The target is peptide methionine sulfoxide reductase MsrB: MTQKTSKTDTQWREQLSPEAYRVTRKAGTEPPFTGKYYDHKASGLYRCICCGASLFSSDHKYDSGSGWPSYWQPVDEQAVTEHTDRSLMMKRVEVRCASCDAHLGHVFNDGPHPTGLRYCINSAALDFEPSGAKSPDPDHRG

The starting design is a 68-residue minibinder: QEAERRRRRREARRRVRRALFDLAFWLDWLEDQEHDPRFRPKRRIYRYLYRRKMRRYFRLMRLLARLQ

Predicted complex (target, then binder):
Amino acid sequence: MTQKTSKTDTQWREQLSPEAYRVTRKAGTEPPFTGKYYDHKASGLYRCICCGASLFSSDHKYDSGSGWPSYWQPVDEQAVTEHTDRSLMMKRVEVRCASCDAHLGHVFNDGPHPTGLRYCINSAALDFEPSGAKSPDPDHRG
Amino acid sequence: QEAERRRRRREARRRVRRALFDLAFWLDWLEDQEHDPRFRPKRRIYRYLYRRKMRRYFRLMRLLARLQ
């Protein structure tokens, strides 16, 4: 028994669009400056396109100028897993969804404070859920 | 003076590493285009661009090694 979401490759292919499948299940990369979220600024939550797990928040999103959506941290440390990637003769750190192992992108140590991290993520791996409110309850402010 | 030289060297290494990271992401995308089963002669341009960026990647890797 596993705690991770587990589906066959065929089941994922049937559930996902061809691009989402290619990115998340075959570790593909989307074209720069073309994804839904690289310049997306609405408030809300970015969920895994495969399993719906919460991954990133608009509160942590920033404009890195890279052509892919960038975050300085995930929603919490357990949302993603990190894996060594030694392609291109340089150690990189691949980032996957902790729940279903979807490939998301890579994390780098050239990001802004407070974390110094840049999670460089494919839009095709994400499904955005807008927040229902712009701020906390104004009448209570607490 | 030696402390200032070490600081400048660390800053140079950081800039080169950032350029390598961004270039790696571009290379990943270009590699995907090259392996697309629908790849046709117009996609030969992606192979050319991949090779150009890979040459730059190697130059930056050599620079990074010199900044050790």

The binder meets the site mainly through helix 1. Its F21, F25, W26 and W29 cover a surface that includes target P31, P32, W68, F108 and C120. Around them, binder R18, D22, D28 and D32 form salt bridges with target D110, R118, R92 and R22, respectively. Binder helix 2 leans on a hydrophobic target loop, L88 to M90.

All structures and binding effects described here are computed, and none is measured. Each mutant is compared with its parent sequence, the best design up to that point.

## Mutant 1: D32M

If D32M is made, binding to the target is predicted to be poorer. Binder D32, late in helix 1, forms a salt bridge with target R22 and a hydrogen bond to the backbone of target T29. Methionine removes the carboxylate, which may be the cost in this sequence, but the mutant cannot be placed reliably enough to check. The parent sequence stays.

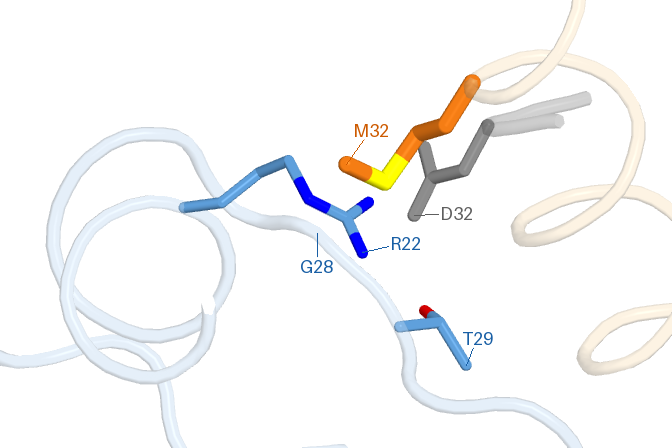
D32M near target R22, G28 and T29, with the old side chain gray, the new one orange and target residues blue. Each close-up shows one of several predicted models, with close polar atoms joined by dashes; the text counts only contacts that most of the models share.

## Mutant 2: D28H

For this binder, D28H is expected to hinder binding. D28 in helix 1 pairs with target R92. The mutant has no dependable bound structure, but a mostly neutral histidine is presumably a poor substitute for an acid beside arginine. D28 is kept.

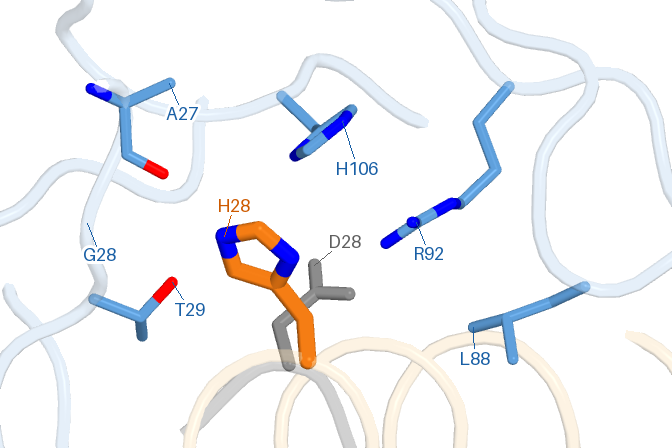
D28H laid onto the parent's pose, near target T29, L88, R92 and H106.

## Mutant 3: A24L

Once A24L is in the sequence, predicted affinity is lower. The methyl group of binder A24, in helix 1, rests against target R92. Leucine may be too large for that space, although its position is uncertain. Alanine stays.

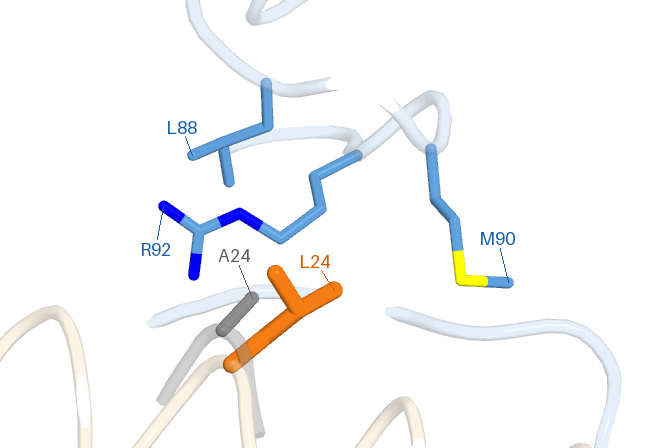
A24L beside target L88, M90 and R92.

## Mutant 4: F58N

F58N on the target is a probable wash in the predictions. Binder F58 in helix 2 lies against target M89, which asparagine only grazes, and binder W26 also loses contact with target W68. The ring at position 58 appears dispensable, but the mutation offers no gain and is dropped.

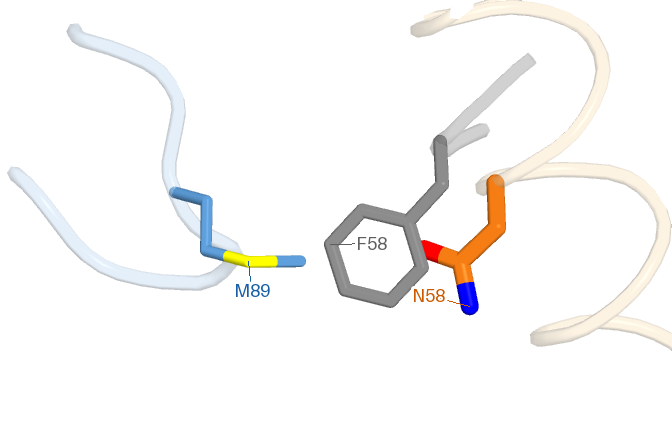
F58N next to target M89.

## Mutant 5: Q33E

With Q33E, modelled binding is better. Neither glutamine nor glutamate at this helix 1 position holds a lasting contact with the target, so the contacts do not explain the gain. Q33E joins the parent sequence.

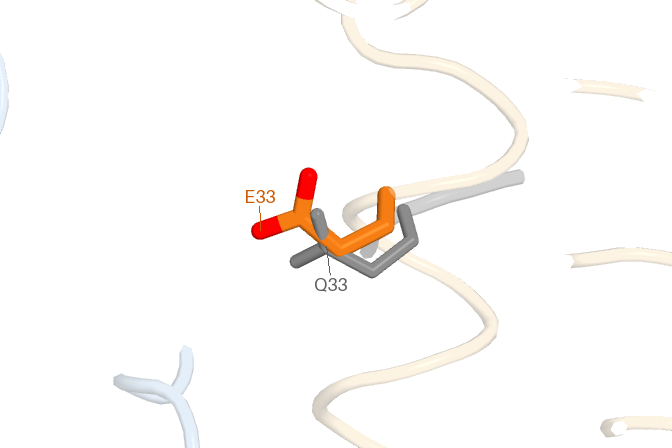
Q33E, with no target residue close enough to draw.

## Mutant 6: D32E

For this binder, D32E is predicted to be binding-neutral. Glutamate preserves the salt bridge to target R22 and the hydrogen bond to the target T29 backbone, and adds packing against that arginine. The site seems to accommodate the extra methylene without rewarding it. The parent sequence is unchanged.

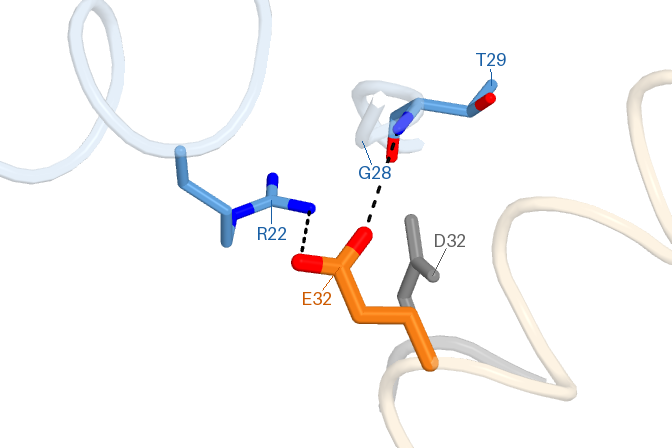
D32E beside target R22, G28 and T29.

## Mutant 7: R18V and L27E

Once R18V and L27E are in helix 1, computed affinity is much lower. Binder R18 bridges to target D110, hydrogen-bonds to the target S64 backbone and lies against target R118, while binder L27 touches target L88. Valine cannot supply those polar bonds, and glutamate brings charge to a hydrophobic contact. Either could be responsible, and there is no reliable model of the complex. Both are discarded.

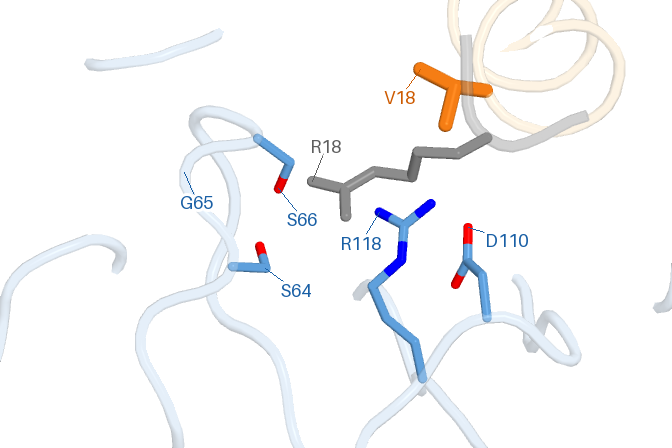
R18V laid onto the parent's pose, near target S64, D110 and R118.

## Mutant 8: F25L

F25L brings a large predicted improvement on the target. In the parent, binder F25 projects from helix 1 against target T29, W68, G105, H106, F108 and C120. Leucine keeps target W68, H106, F108 and C120. Elsewhere, binder R17 gains a hydrogen bond to target N109, and binder R18 stops packing against target D110.

A plausible reading is that the smaller hydrophobic side chain fits this largely aromatic pocket more comfortably and lets the helix settle. Touching more residues does not necessarily mean a better fit. F25L is carried forward.

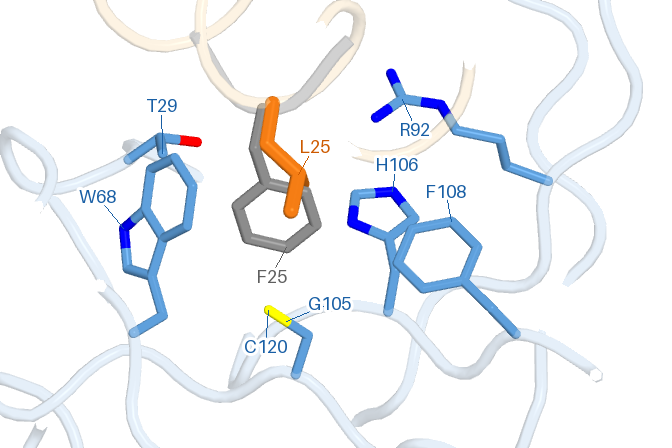
F25L among target T29, W68, H106, F108 and C120.

## Mutant 9: D28E and Y57D

If D28E and Y57D are made together, binding is expected to be far poorer. Binder D28 touches target T29 and pairs with target R92. Binder Y57, in helix 2, contacts target L88 and M90 and hydrogen-bonds to that leucine's backbone. The mutant's placement is uncertain. Glutamate may overshoot the salt bridge, or aspartate may suit the hydrophobic loop badly. Neither mutation is kept.

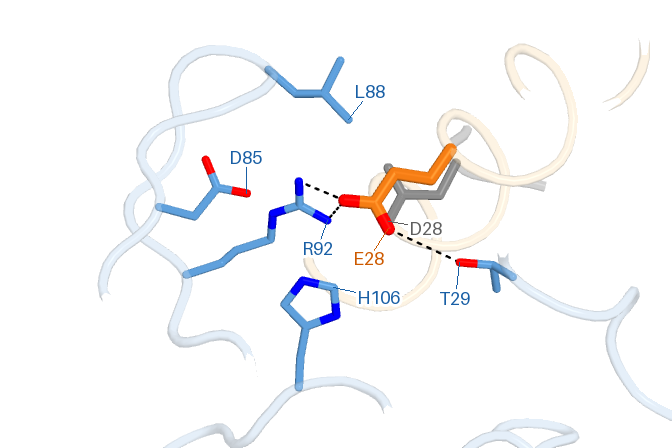
D28E near target T29, L88 and R92.

## Mutant 10: W29E

For this binder, W29E is predicted to hinder binding severely. W29 in helix 1 spreads across the target loop of T29, E30, P31 and P32. No trustworthy bound structure emerges, but proline rings pack well against aromatic faces, and glutamate would give up that surface while bringing like charge toward target E30. Tryptophan stays.

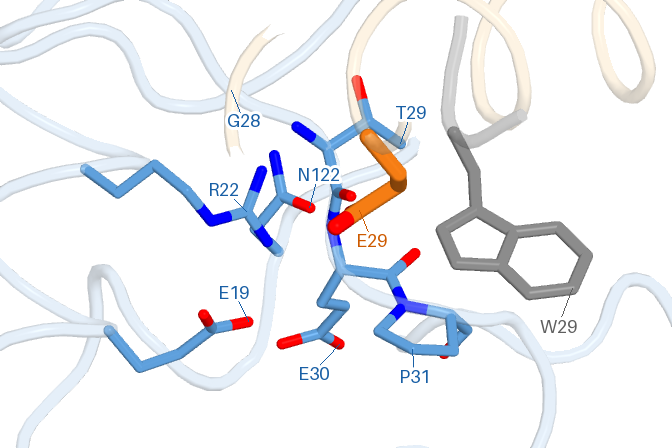
W29E laid onto the parent's pose, near target T29, E30 and P31.

## Mutant 11: D32Q

Once D32Q is in the sequence, modelled affinity is about the same. Glutamine trades the salt bridge with target R22 for a hydrogen bond, keeps the bond to the target T29 backbone and touches target G28. A negative charge is evidently not required at binder position 32. The parent sequence stays.

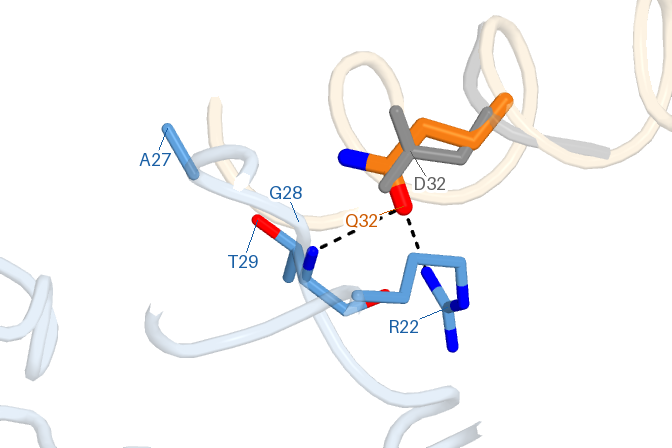
D32Q beside target R22, G28 and T29.

## Mutant 12: F21D and D32M

F21D with D32M is a predicted improvement on the target. Binder F21, in helix 1, contacts target M90, F108 and D110. Aspartate retains the packing against target F108 alone and sits near the like charge of target D110. Binder M32 replaces its predecessor's polar bonds with packing against target R22, G28 and T29.

The neighbours adjust as well. Binder R17 leaves target N109 to lie against target M90 and hydrogen-bond to the target K91 backbone, and binder D36 gains a salt bridge to target R22. These contacts may compensate for those given up.

D32M alone is unfavorable in an earlier parent, and F21D is never tested alone, so the gain belongs to the pair in this background. Both enter the parent sequence.

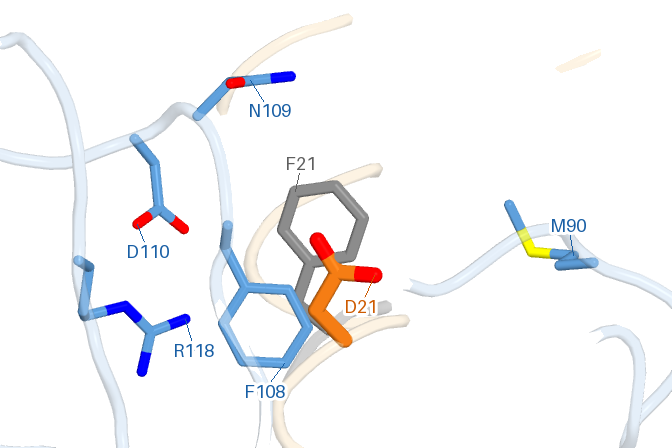
F21D near target M90, F108 and D110.

## Mutant 13: R18F and L60A

If R18F and L60A are made, predicted binding is far poorer. Phenylalanine cannot reproduce the polar bonds from binder R18 to target S64 and D110. Binder L60, in helix 2, has no persistent target contact, though it could support the fold. The mutant's binding geometry is unresolved and the two effects cannot be separated. Both are dropped.

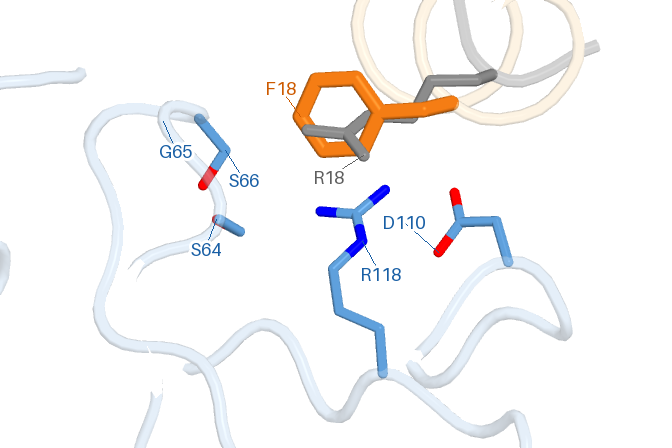
R18F near target S64, D110 and R118.

## Mutant 14: P41R

For this binder, P41R is computed to be binding-neutral. Neither residue at this helix 2 position engages the target steadily, which is consistent with the lack of effect. Proline remains.

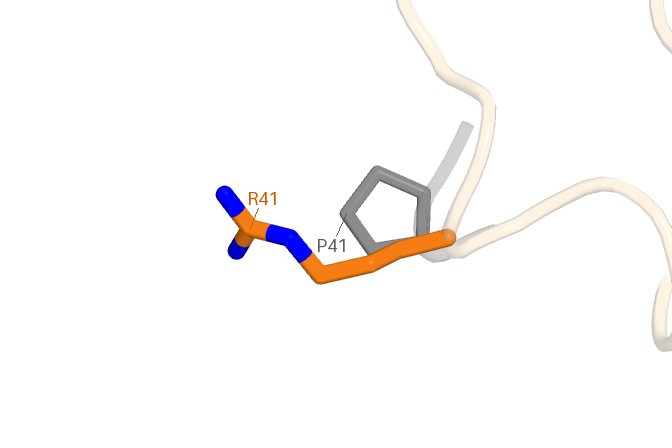
P41R, with no target residue near enough to show.

## Mutant 15: R18F and F39S

Once R18F and F39S are in the sequence, expected affinity is lower. Binder F18 rests against target D110 and R118 but lacks arginine's salt bridge and its hydrogen bond to the target S64 backbone. Binder D22 also loses its bridge to target R118. New contacts, from binder W26 to target F33 and binder E33 to target R22, apparently do not compensate.

Binder loop position 39 makes no stable target contact before or after. The lost polar bonds are thus a plausible cause, although F39S may contribute. Neither mutation is kept.

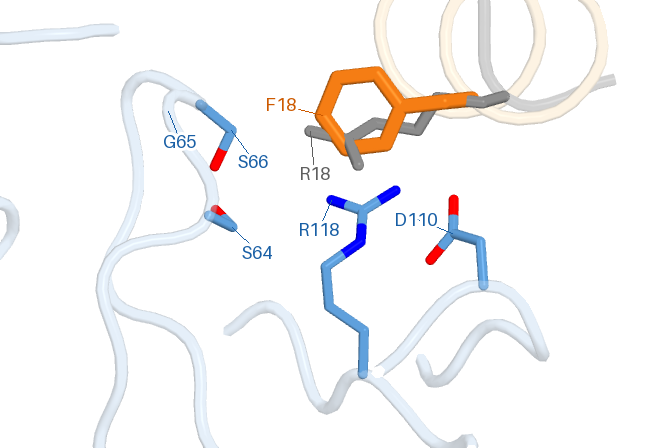
R18F beside target S64, S66, D110 and R118.

## Mutant 16: L25Y

L25Y brings a large predicted impairment on the target. Tyrosine keeps leucine's contacts with target W68, H106, F108 and C120, reaches target T29, and hydrogen-bonds to the backbones of target H106 and C120. Leucine nevertheless outperforms both aromatic residues, suggesting that a ring crowds this pocket and that extra hydrogen bonds do not repay the cost. L25 stays.

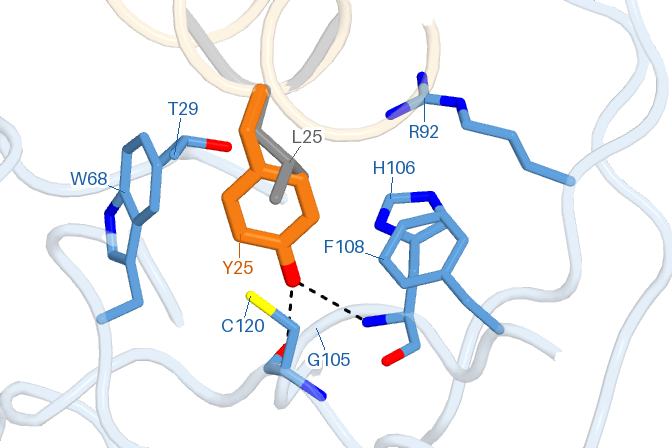
L25Y among target T29, W68, H106, F108 and C120.

## Mutant 17: D22F

If D22F is made, modelled binding is poorer. Binder D22, in helix 1, exchanges its salt bridge to target R118 for a ring contact with target S66. Packing is also lost between binder R18 and target R118, and between binder L25 and target H106. The acid may help by offsetting the repulsion between those two arginines. D22 is retained.

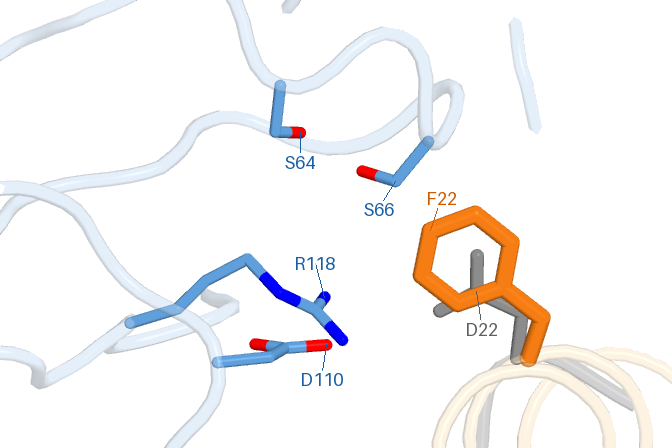
D22F near target S64, S66, D110 and R118.

## Mutant 18: L20I and D22F

For this binder, L20I with D22F is expected to hinder binding strongly. Binder F22 again touches target S66, with the same losses as before. Isoleucine at helix 1 position 20 keeps leucine's contact with target M90, but binder M61 parts from target M89. The drop is larger than for D22F alone, perhaps because a beta-branched residue sits less well in the helix. Both are discarded.

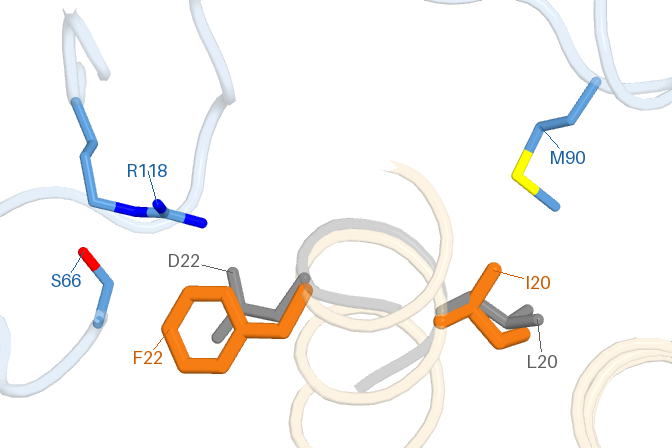
D22F and L20I with target S66, M90 and R118.

## Mutant 19: D22F and W26V

Once D22F and W26V are in the sequence, predicted affinity is roughly unchanged. Binder W26 covers target P32 and W68, which valine hardly reaches. Binder F22, one helical turn away, now takes over those contacts. The salt bridge to target R118 is lost, as is packing from binder R18, L25 and D28 to target R118, C120 and T29, respectively.

Shrinking position 26 seems to make room for the new ring and offset its cost. With no net gain, the parent sequence stays.

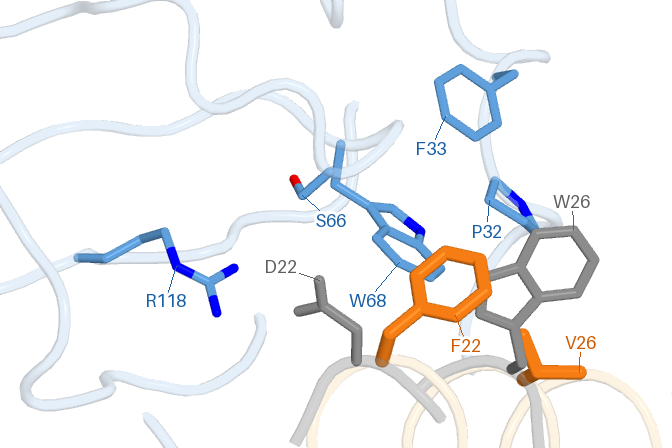
D22F and W26V with target P32, F33, W68 and R118.

## The resulting design

The best design carries F21D, F25L, D32M and Q33E. Its interface is modelled with confidence, and it is predicted to bind far better than the start.

Its sequence is: QEAERRRRRREARRRVRRALDDLALWLDWLEMEEHDPRFRPKRRIYRYLYRRKMRRYFRLMRLLARLQ

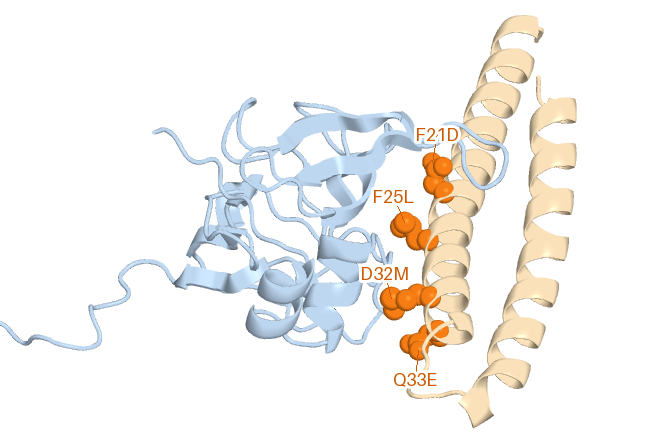
The whole final complex, with the target pale blue, the binder pale orange and side chains that differ from the start as orange spheres.

## What this target wants from a binder

The predictions favor an interface carried by binder helix 1. Position 25 is best as leucine against target W68, H106, F108 and C120. Position 29 favors tryptophan over the target's proline-containing loop, and position 24 favors a small residue. An aromatic ring against target P32 and W68 can come from binder position 26 or, when that residue is smaller, from position 22.

Around this core, the predictions favor binder R18 facing target D110 and S64, binder D22 facing target R118, and binder D28 facing target R92. Binder position 32 accepts aspartate, glutamate or glutamine, and methionine does well alongside D21. Binder E33 helps for reasons the contacts leave open. Binder L20, L27 and Y57 are worth preserving against the target's L88 to M90 loop, though the evidence comes only from double mutants.

The changes to avoid, by these predictions, are an aromatic ring at binder position 25, added bulk at 24, an acid at 29, and removal of the charge at 18, 22 or 28 without a compensating change.